Designing a nanobody against a YceI-like protein

The target is a lipid/polyisoprenoid-binding YceI-like domain-containing protein from Bacteroidota. The site lies almost entirely on its strands, where charged side chains mix with threonines and small hydrophobic patches.

Target sequence: MKKLLFSLLALAPISLFAQSNNWKLDNSHASVKFTVSHLAISEVEGKFKTFEGDFVATKPDFTDAQINFSVDVNSVDTDSEGRDKHLKGDDFFATDKYPKMTFKSTSFKKVNGKEYALEGNLTIRDVTKKVKFKVTGGSSIKDPWGNNRAGFKATTTIDRTQFNVSGGRPAVGADVEIVLNLEFVQAKA

Starting nanobody (VHH): EVQLVESGGRLVRTGGSLRLSCAASGFVFDVYSMGWFRQAPGKEREVVAAIGPVGSRTWHADFVKGRFTISRDNAKNTVYLQMNSLKPEDTAVYYCAAKDGPSRRWEYDYWGQGTQVTVSS

Co-folded model of the target and the binder:
């Protein structure tokens, strides 16, 4: 039955009828990056090339968001094939056993006019820990294709040894800065 | 709505000990680096100690090494400065400060009002 499509020409804004509570990651405008110290004198940067994410939210300010994010650890890229192979090994990610890192949110709250606190359970290898991210952004716009789109930047620092990603110590630091730059598109109902 | 509130500053004798606390609210404390600064009358403000977001990386100025220890408790949104073997030259207003990650490494974003520490001879 095509009554909804017929009504779109008569009603503005169409978004009131076609919107769902589900928001999907736009992988083409997303990055998952990390930074760790080397010998205390420099930093190694890396990224993960393959990941998925979505959230469900009913409020315009997203404060009720339930967020799920998954990273394929085999997609690690530090611009060094030897390092990437080593990171997939047993003293780092052990990707043969644990091919994915996951995050499931437990809270998303505005803490001031600029930032939100995102809490959730981060699983790396066989270890799950509660972590907090600082999130900025969250303004939504109508994109050129007619979709509602929201951008976010999320940052945190973790101790990788708490997740048994223990290799390379002490030459490779324990503290890992994580930066995500993300765009989500609201799914149609 | 961002607040950093220092406490614990008081008058102590030379050789004494004191613990400063800084309660933080209104920002995602866990992702900020924290620092203690001090300023004596007629002197420039100087960094005393700094601590990274996780709490495992610390730095202390040479003039306080072995005497002062910075720490943090992310569950309580609080940073501490344990001050031992106090000297008259430690007399100053002590300020707590917060810095967002690596964005501006020499510039702190938020500052407390300070707490006075006075060390008598």
């Amino acid at each position: 039955m095509k009554k909804l499509l017929f009504s779109l020409l008569a009603l503005a804004p169409i978004s009131l009828f076609a919107q769902s509570n589900n928001w999907k990651l736009d992988n083409s405008h997303a990055s998952v990056k990390f930074t760790v110290s080397h010998l205390a004198i420099s930093e190694v940067e890396g990224k993960f090339k393959t990941f998925e994410g979505d959230f469900v939210a009913t409020k315009p300010d997203f404060t009720d968001a339930q967020i799920n994010f998954s990273v394929d650890v085999n997609s690690v890229d530090t611009d060094s094939e030897g390092r990437d192979k080593h990171l997939k090994g047993d003293d780092f990610f052990a990707t043969d056993k644990y091919p994915k890192m996951t995050f499931k949110s437990t809270s998303f709250k505005k803490v001031n006019g600029k930032e939100y606190a995102l809490e959730g359970n981060l699983t790396i290898r066989d270890v799950t820990k509660k972590v907090k991210f600082k999130v900025t952004g969250g303004s939504s716009i109508k994109d050129p294709w007619g979709n509602n789109r929201a951008g976010f930047k999320a940052t945190t620092t973790i101790d990788r040894t708490q997740f048994n990603v223990s290799g390379g110590r002490p030459a490779v630091g324990a503290d890992v800065e994580i930066v995500l730059n993300l765009e989500f598109v609201q799914a149609k109902a | 709505e961002v607040q950093l509130v220092e406490s614990g500053g008081r008058l102590v004798r030379t050789g004494g000990s004191l613990r400063l606390s800084c309660a933080a609210s209104g920002f995602v404390f866990d992702v900020y680096s924290m620092g203690w600064f001090r300023q004596a009358p007629g002197k420039e403000r100087e960094v005393v100690a700094a601590i990274g977001p996780v709490g495992s990386r610390t730095w202390h100025a040479d003039f306080v090494k072995g005497r002062f220890t910075i720490s943090r408790d992310n569950a309580k949104n609080t940073v501490y400065l344990q001050m031992n073997s106090l000297k008259p030259e430690d007399t100053a207003v002590y300020y707590c400060a917060a810095k967002d990650g690596p964005s501006r490494r020499w510039e702190y974003d938020y500052w407390g009002q300070g707490t006075q520490v006075t060390v008598s001879s």

Numbering runs sequentially along each chain rather than following an antibody scheme. Every structure and every effect on binding here is a computational prediction, with nothing measured. Each design changes the current lead, the best design so far, which at first is the starting nanobody.

In the binder's CDR1, V28 rests against target E115, A117 and K134, and its backbone hydrogen-bonds to E115. What does V28→I do to binding? It is predicted to impair it. Isoleucine reaches target V111 and K132 but loses E115, and binder Y32 stops packing against K134. The extra methyl group may nudge the loop out of place.

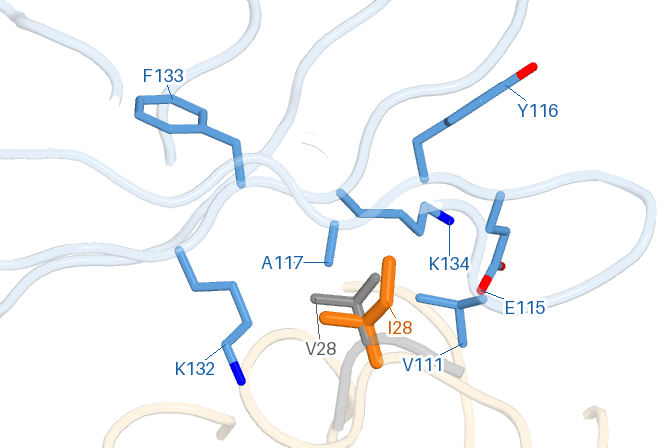
V28→I, with the old side chain gray, the new one orange, and target residues including E115, A117 and K134 blue. Here and below, any dashes link polar atoms that lie close in one sampled model; the description keeps to bonds found in a majority of the models.

Next door, binder F27 only grazes target V111, N112 and E115. What's the likely effect of F27→H? A large predicted loss in binding. No reliable bound arrangement emerges, so contacts cannot explain it, though phenylalanine may support the shape of CDR1.

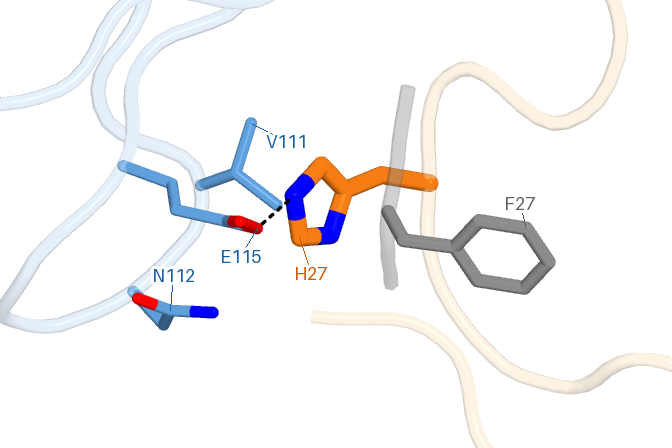
F27→H beside target V111, N112 and E115.

In CDR2, S56 hydrogen-bonds to target D175. Does S56→H help or hurt? Neither, by prediction, and the current lead stays. Histidine touches and hydrogen-bonds to both target D159 and D175, but binder R57 loses its packing against D175, which may cancel the gain.

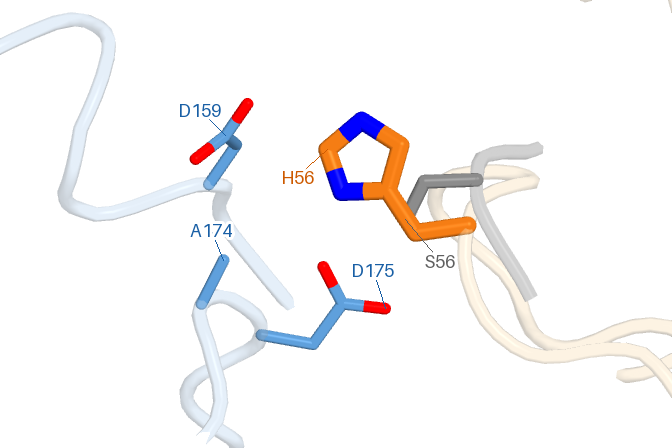
S56→H beside target D159, A174 and D175.

Y32 in CDR1 hydrogen-bonds to target E115 and K134 and lies against that lysine. Is the effect of Y32→Q on affinity positive, negative or null? Strongly negative, as computed. Glutamine scarcely reaches K134, binder P102 leaves target E177, and binder D100 now sits near the like-charged E115. Lost hydrogen bonds and charge repulsion probably both contribute.

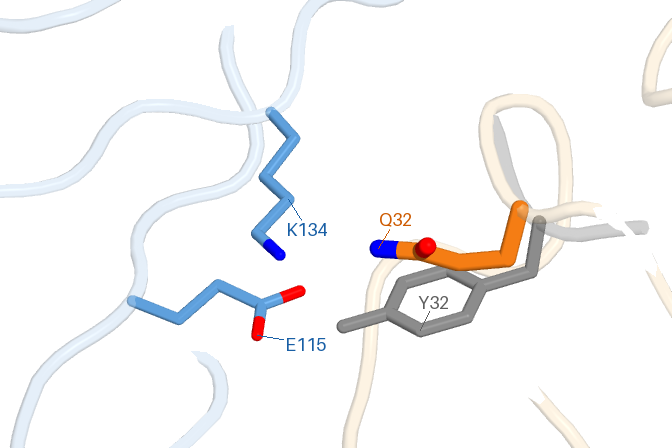
Y32→Q beside target E115 and K134.

How would you describe the impact of V28→W, which replaces the CDR1 valine lying against target E115, A117 and K134? Very negative for predicted binding. The nanobody cannot be placed with confidence, suggesting that the indole is too bulky for this spot.

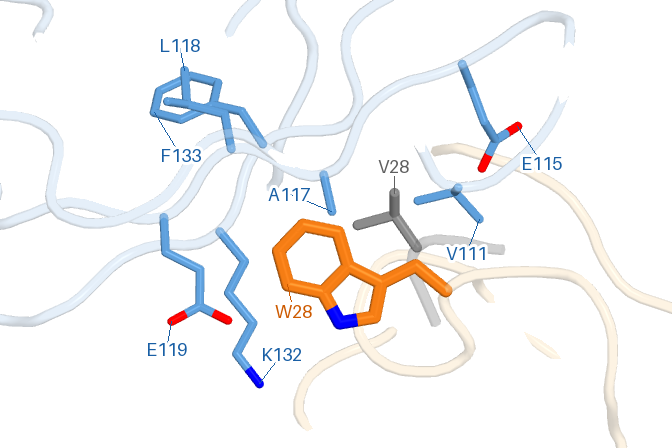
V28→W among target residues including V111, E115, A117 and K132.

G26 in CDR1 makes a backbone hydrogen bond to target N112. After G26→S, does the binder attach better? No, it is predicted to attach far less well, and its placement becomes uncertain. The loop may need a backbone shape that only glycine adopts easily.

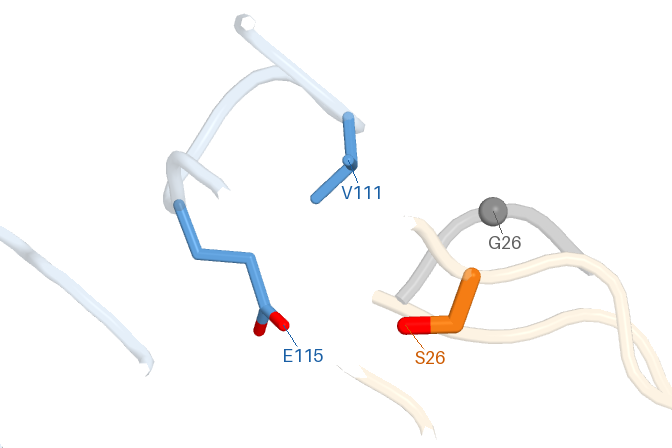
G26→S, laid onto the earlier design's pose, beside target V111 and E115.

V31 in CDR1 nestles against target K134 and T156. What does V31→Y do to binding? It is expected to impair it severely. There is no trustworthy complex to inspect, but a tyrosine ring plausibly overfills the space that valine occupies.

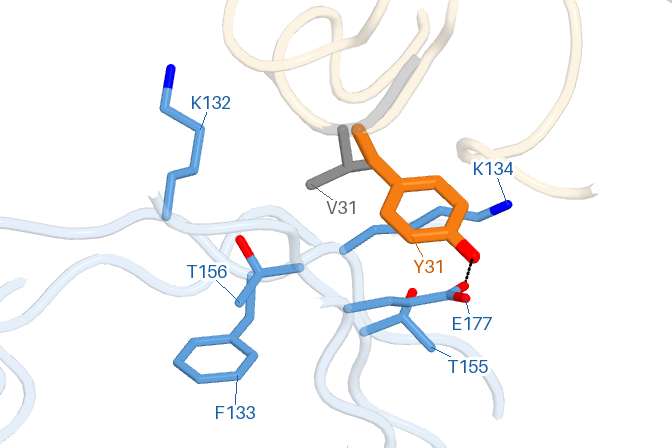
V31→Y among target residues including K134, T155 and T156.

V54 in CDR2 contacts target T157, I158 and D175. What's the likely effect of V54→H? A loss in modelled binding. Histidine keeps T157 and I158 and adds a hydrogen bond to the T157 backbone, but gives up D175. The new bond apparently does not make up for valine's compact fit.

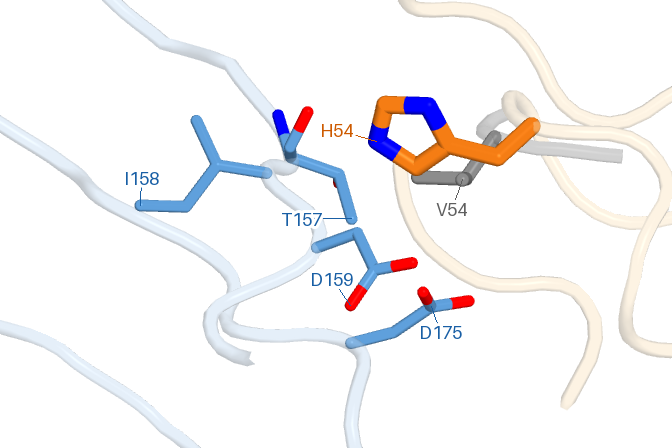
V54→H beside target T157, I158, D159 and D175.

In CDR3, P102 leans on target E177. Does P102→D help or hurt? It hurts predicted binding. Aspartate makes only glancing contact with E177, probably because a nonpolar surface has given way to a charge that the glutamate repels.

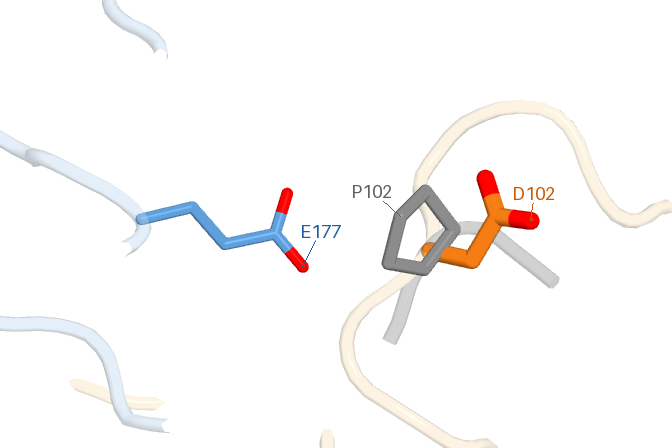
P102→D beside target E177.

Y32→E replaces the CDR1 tyrosine that bonds to target E115 and K134. Is the effect on affinity positive, negative or null? The prediction is strongly negative. Glutamate forms a salt bridge with K134, yet the E115 bond disappears, binder D100 ends up near E115, and binder P102 loses target E177. One favorable charge pair seems a poor trade for tyrosine's fit in such acidic surroundings.

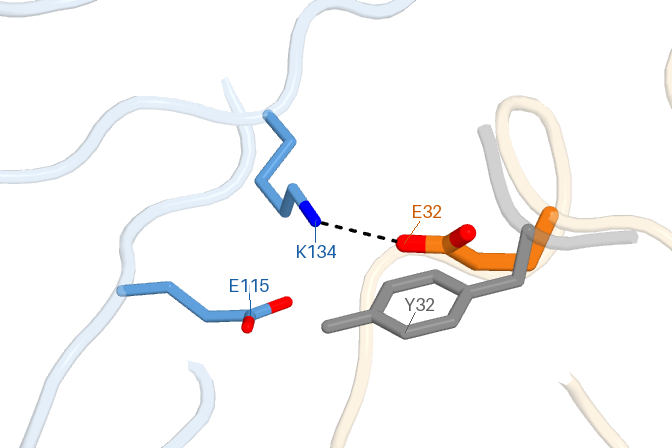
Y32→E beside target E115 and K134.

How would you describe the impact of S56→N, at the CDR2 serine that hydrogen-bonds to target D175? Positive for predicted binding, and this design becomes the current lead. Asparagine bonds to both target D159 and D175 while packing against D175. Histidine reaches the same pair, so the advantage may be that the smaller amide does so without costing a neighboring contact.

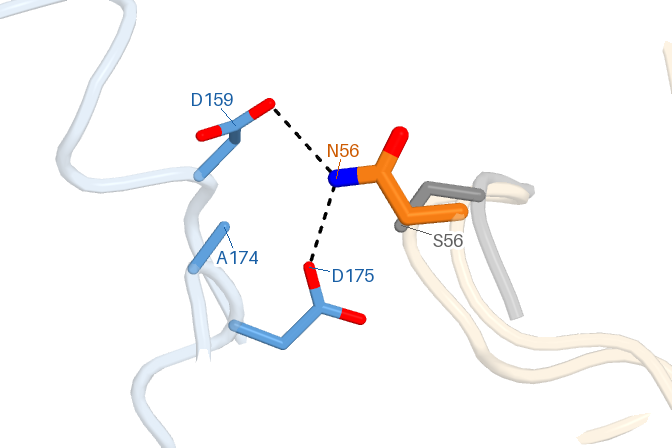
S56→N beside target D159, A174 and D175.

With N56 carried forward, V28→T puts a hydroxyl in place of one methyl on the valine facing target E115, A117 and K134. Does the binder attach better? No, far less well, by computation. Threonine keeps the backbone bond and adds hydrogen bonds to E115 and the backbone of target Y116, while binder V31 gains target F133. These contacts do not explain the loss, although packing against E115 is gone and burying a hydroxyl may be costly.

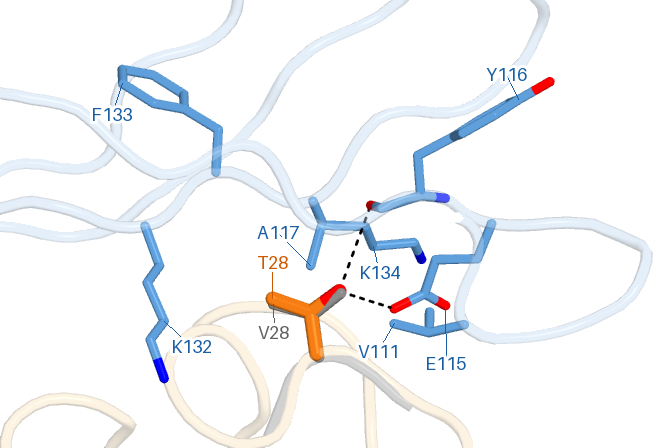
V28→T among target residues including E115, Y116, A117 and K134.

In the current lead, Y32 hydrogen-bonds to target E115. What does Y32→N do to binding? It sharply impairs it in the prediction. Asparagine holds no lasting contact with the target, and binder V54 loses target D175. The side chain is probably too short to span the gap.

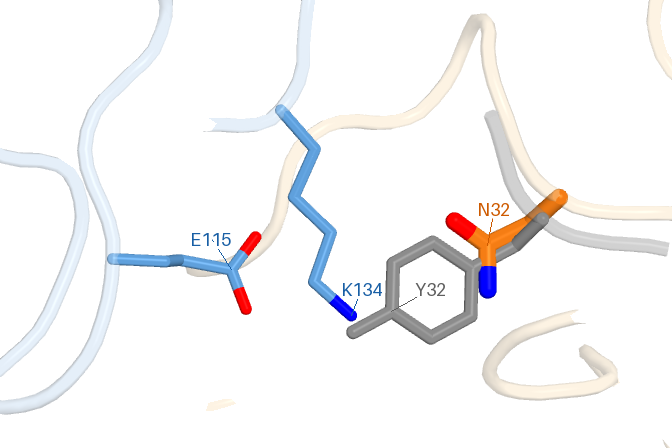
Y32→N beside target E115 and K134.

What's the likely effect of P102→L, at the CDR3 proline resting on target E177? A predicted gain in binding, so L102 joins N56 in the current lead. Leucine touches target T155 as well as E177, and binder R104 gains a salt bridge with E177. A longer nonpolar side chain seems to cover more of the strands, and removing proline may let the loop settle differently.

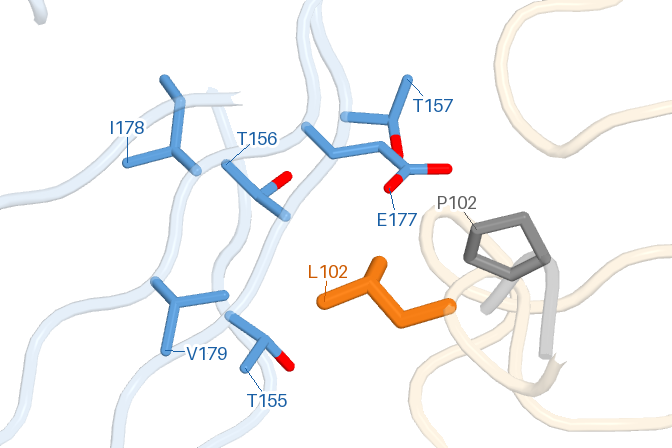
P102→L among target residues including T155, T157, E177 and V179.

P53 in CDR2 sits against target T157. Does P53→Y help or hurt? It is predicted to hurt badly, leaving no dependable bound structure. Tyrosine may be too large here, or the loop may rely on proline's rigidity.

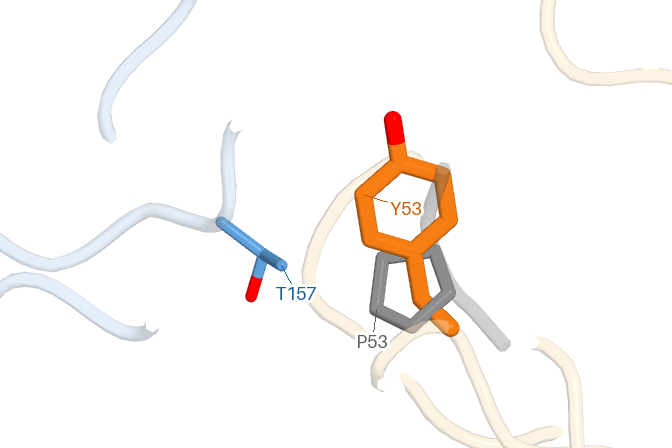
P53→Y beside target T157.

Binder Y32 now hydrogen-bonds to target E115 and K134 and packs against E115. Is the effect of Y32→W on affinity positive, negative or null? Negative, as modelled. Tryptophan lies against K134 but makes neither hydrogen bond. The setback is milder than with glutamine, glutamate or asparagine, suggesting that an aromatic ring does part of the job and tyrosine's hydroxyl adds to it.

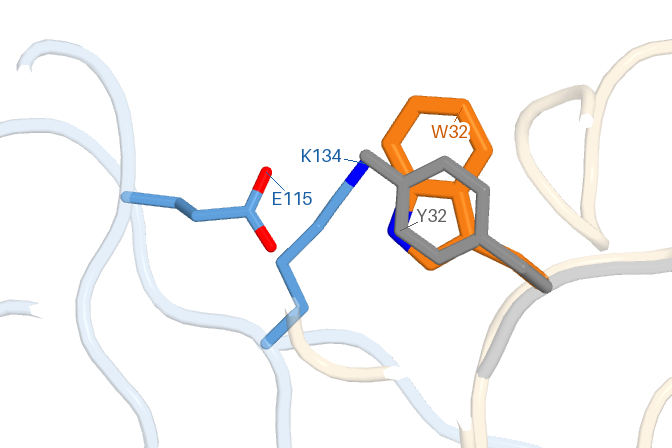
Y32→W beside target E115 and K134.

The best design overall carries S56→N/P102→L. It is predicted to bind far better than the starting nanobody, with a confidently modelled interface.

Final sequence: EVQLVESGGRLVRTGGSLRLSCAASGFVFDVYSMGWFRQAPGKEREVVAAIGPVGNRTWHADFVKGRFTISRDNAKNTVYLQMNSLKPEDTAVYYCAAKDGLSRRWEYDYWGQGTQVTVSS

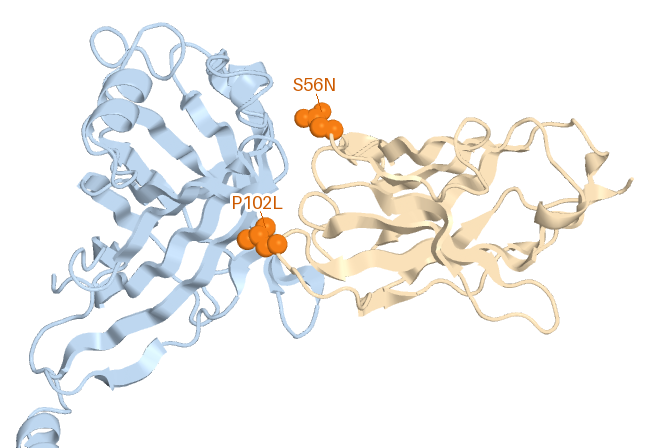
The whole final complex, with the target pale blue, the binder pale orange and the side chains from S56→N/P102→L as orange spheres.

The predictions favor a binder whose CDR1 fits closely around target E115 and K134, with compact valines at 28 and 31 and a tyrosine at 32 that bonds to both charged residues. They also favor keeping G26 and F27, perhaps for loop shape. Binder D30 and D100 form salt bridges with target K132 and K134 respectively, though no substitution tests their worth.

Across the rest of the site, the predictions favor P53 and V54 against target T157, a small amide at 56 linking target D159 and D175, and a nonpolar leucine at 102 over target T155 and E177. Alongside these, binder R57 hydrogen-bonds to target S37, and binder R104 pairs with target E43 and E177. The changes to avoid are added bulk at binder positions 28, 31, 53 and 54, a hydroxyl at 28, short polar side chains at 32, and acids at 32 or 102, even when they offer a new hydrogen bond or salt bridge.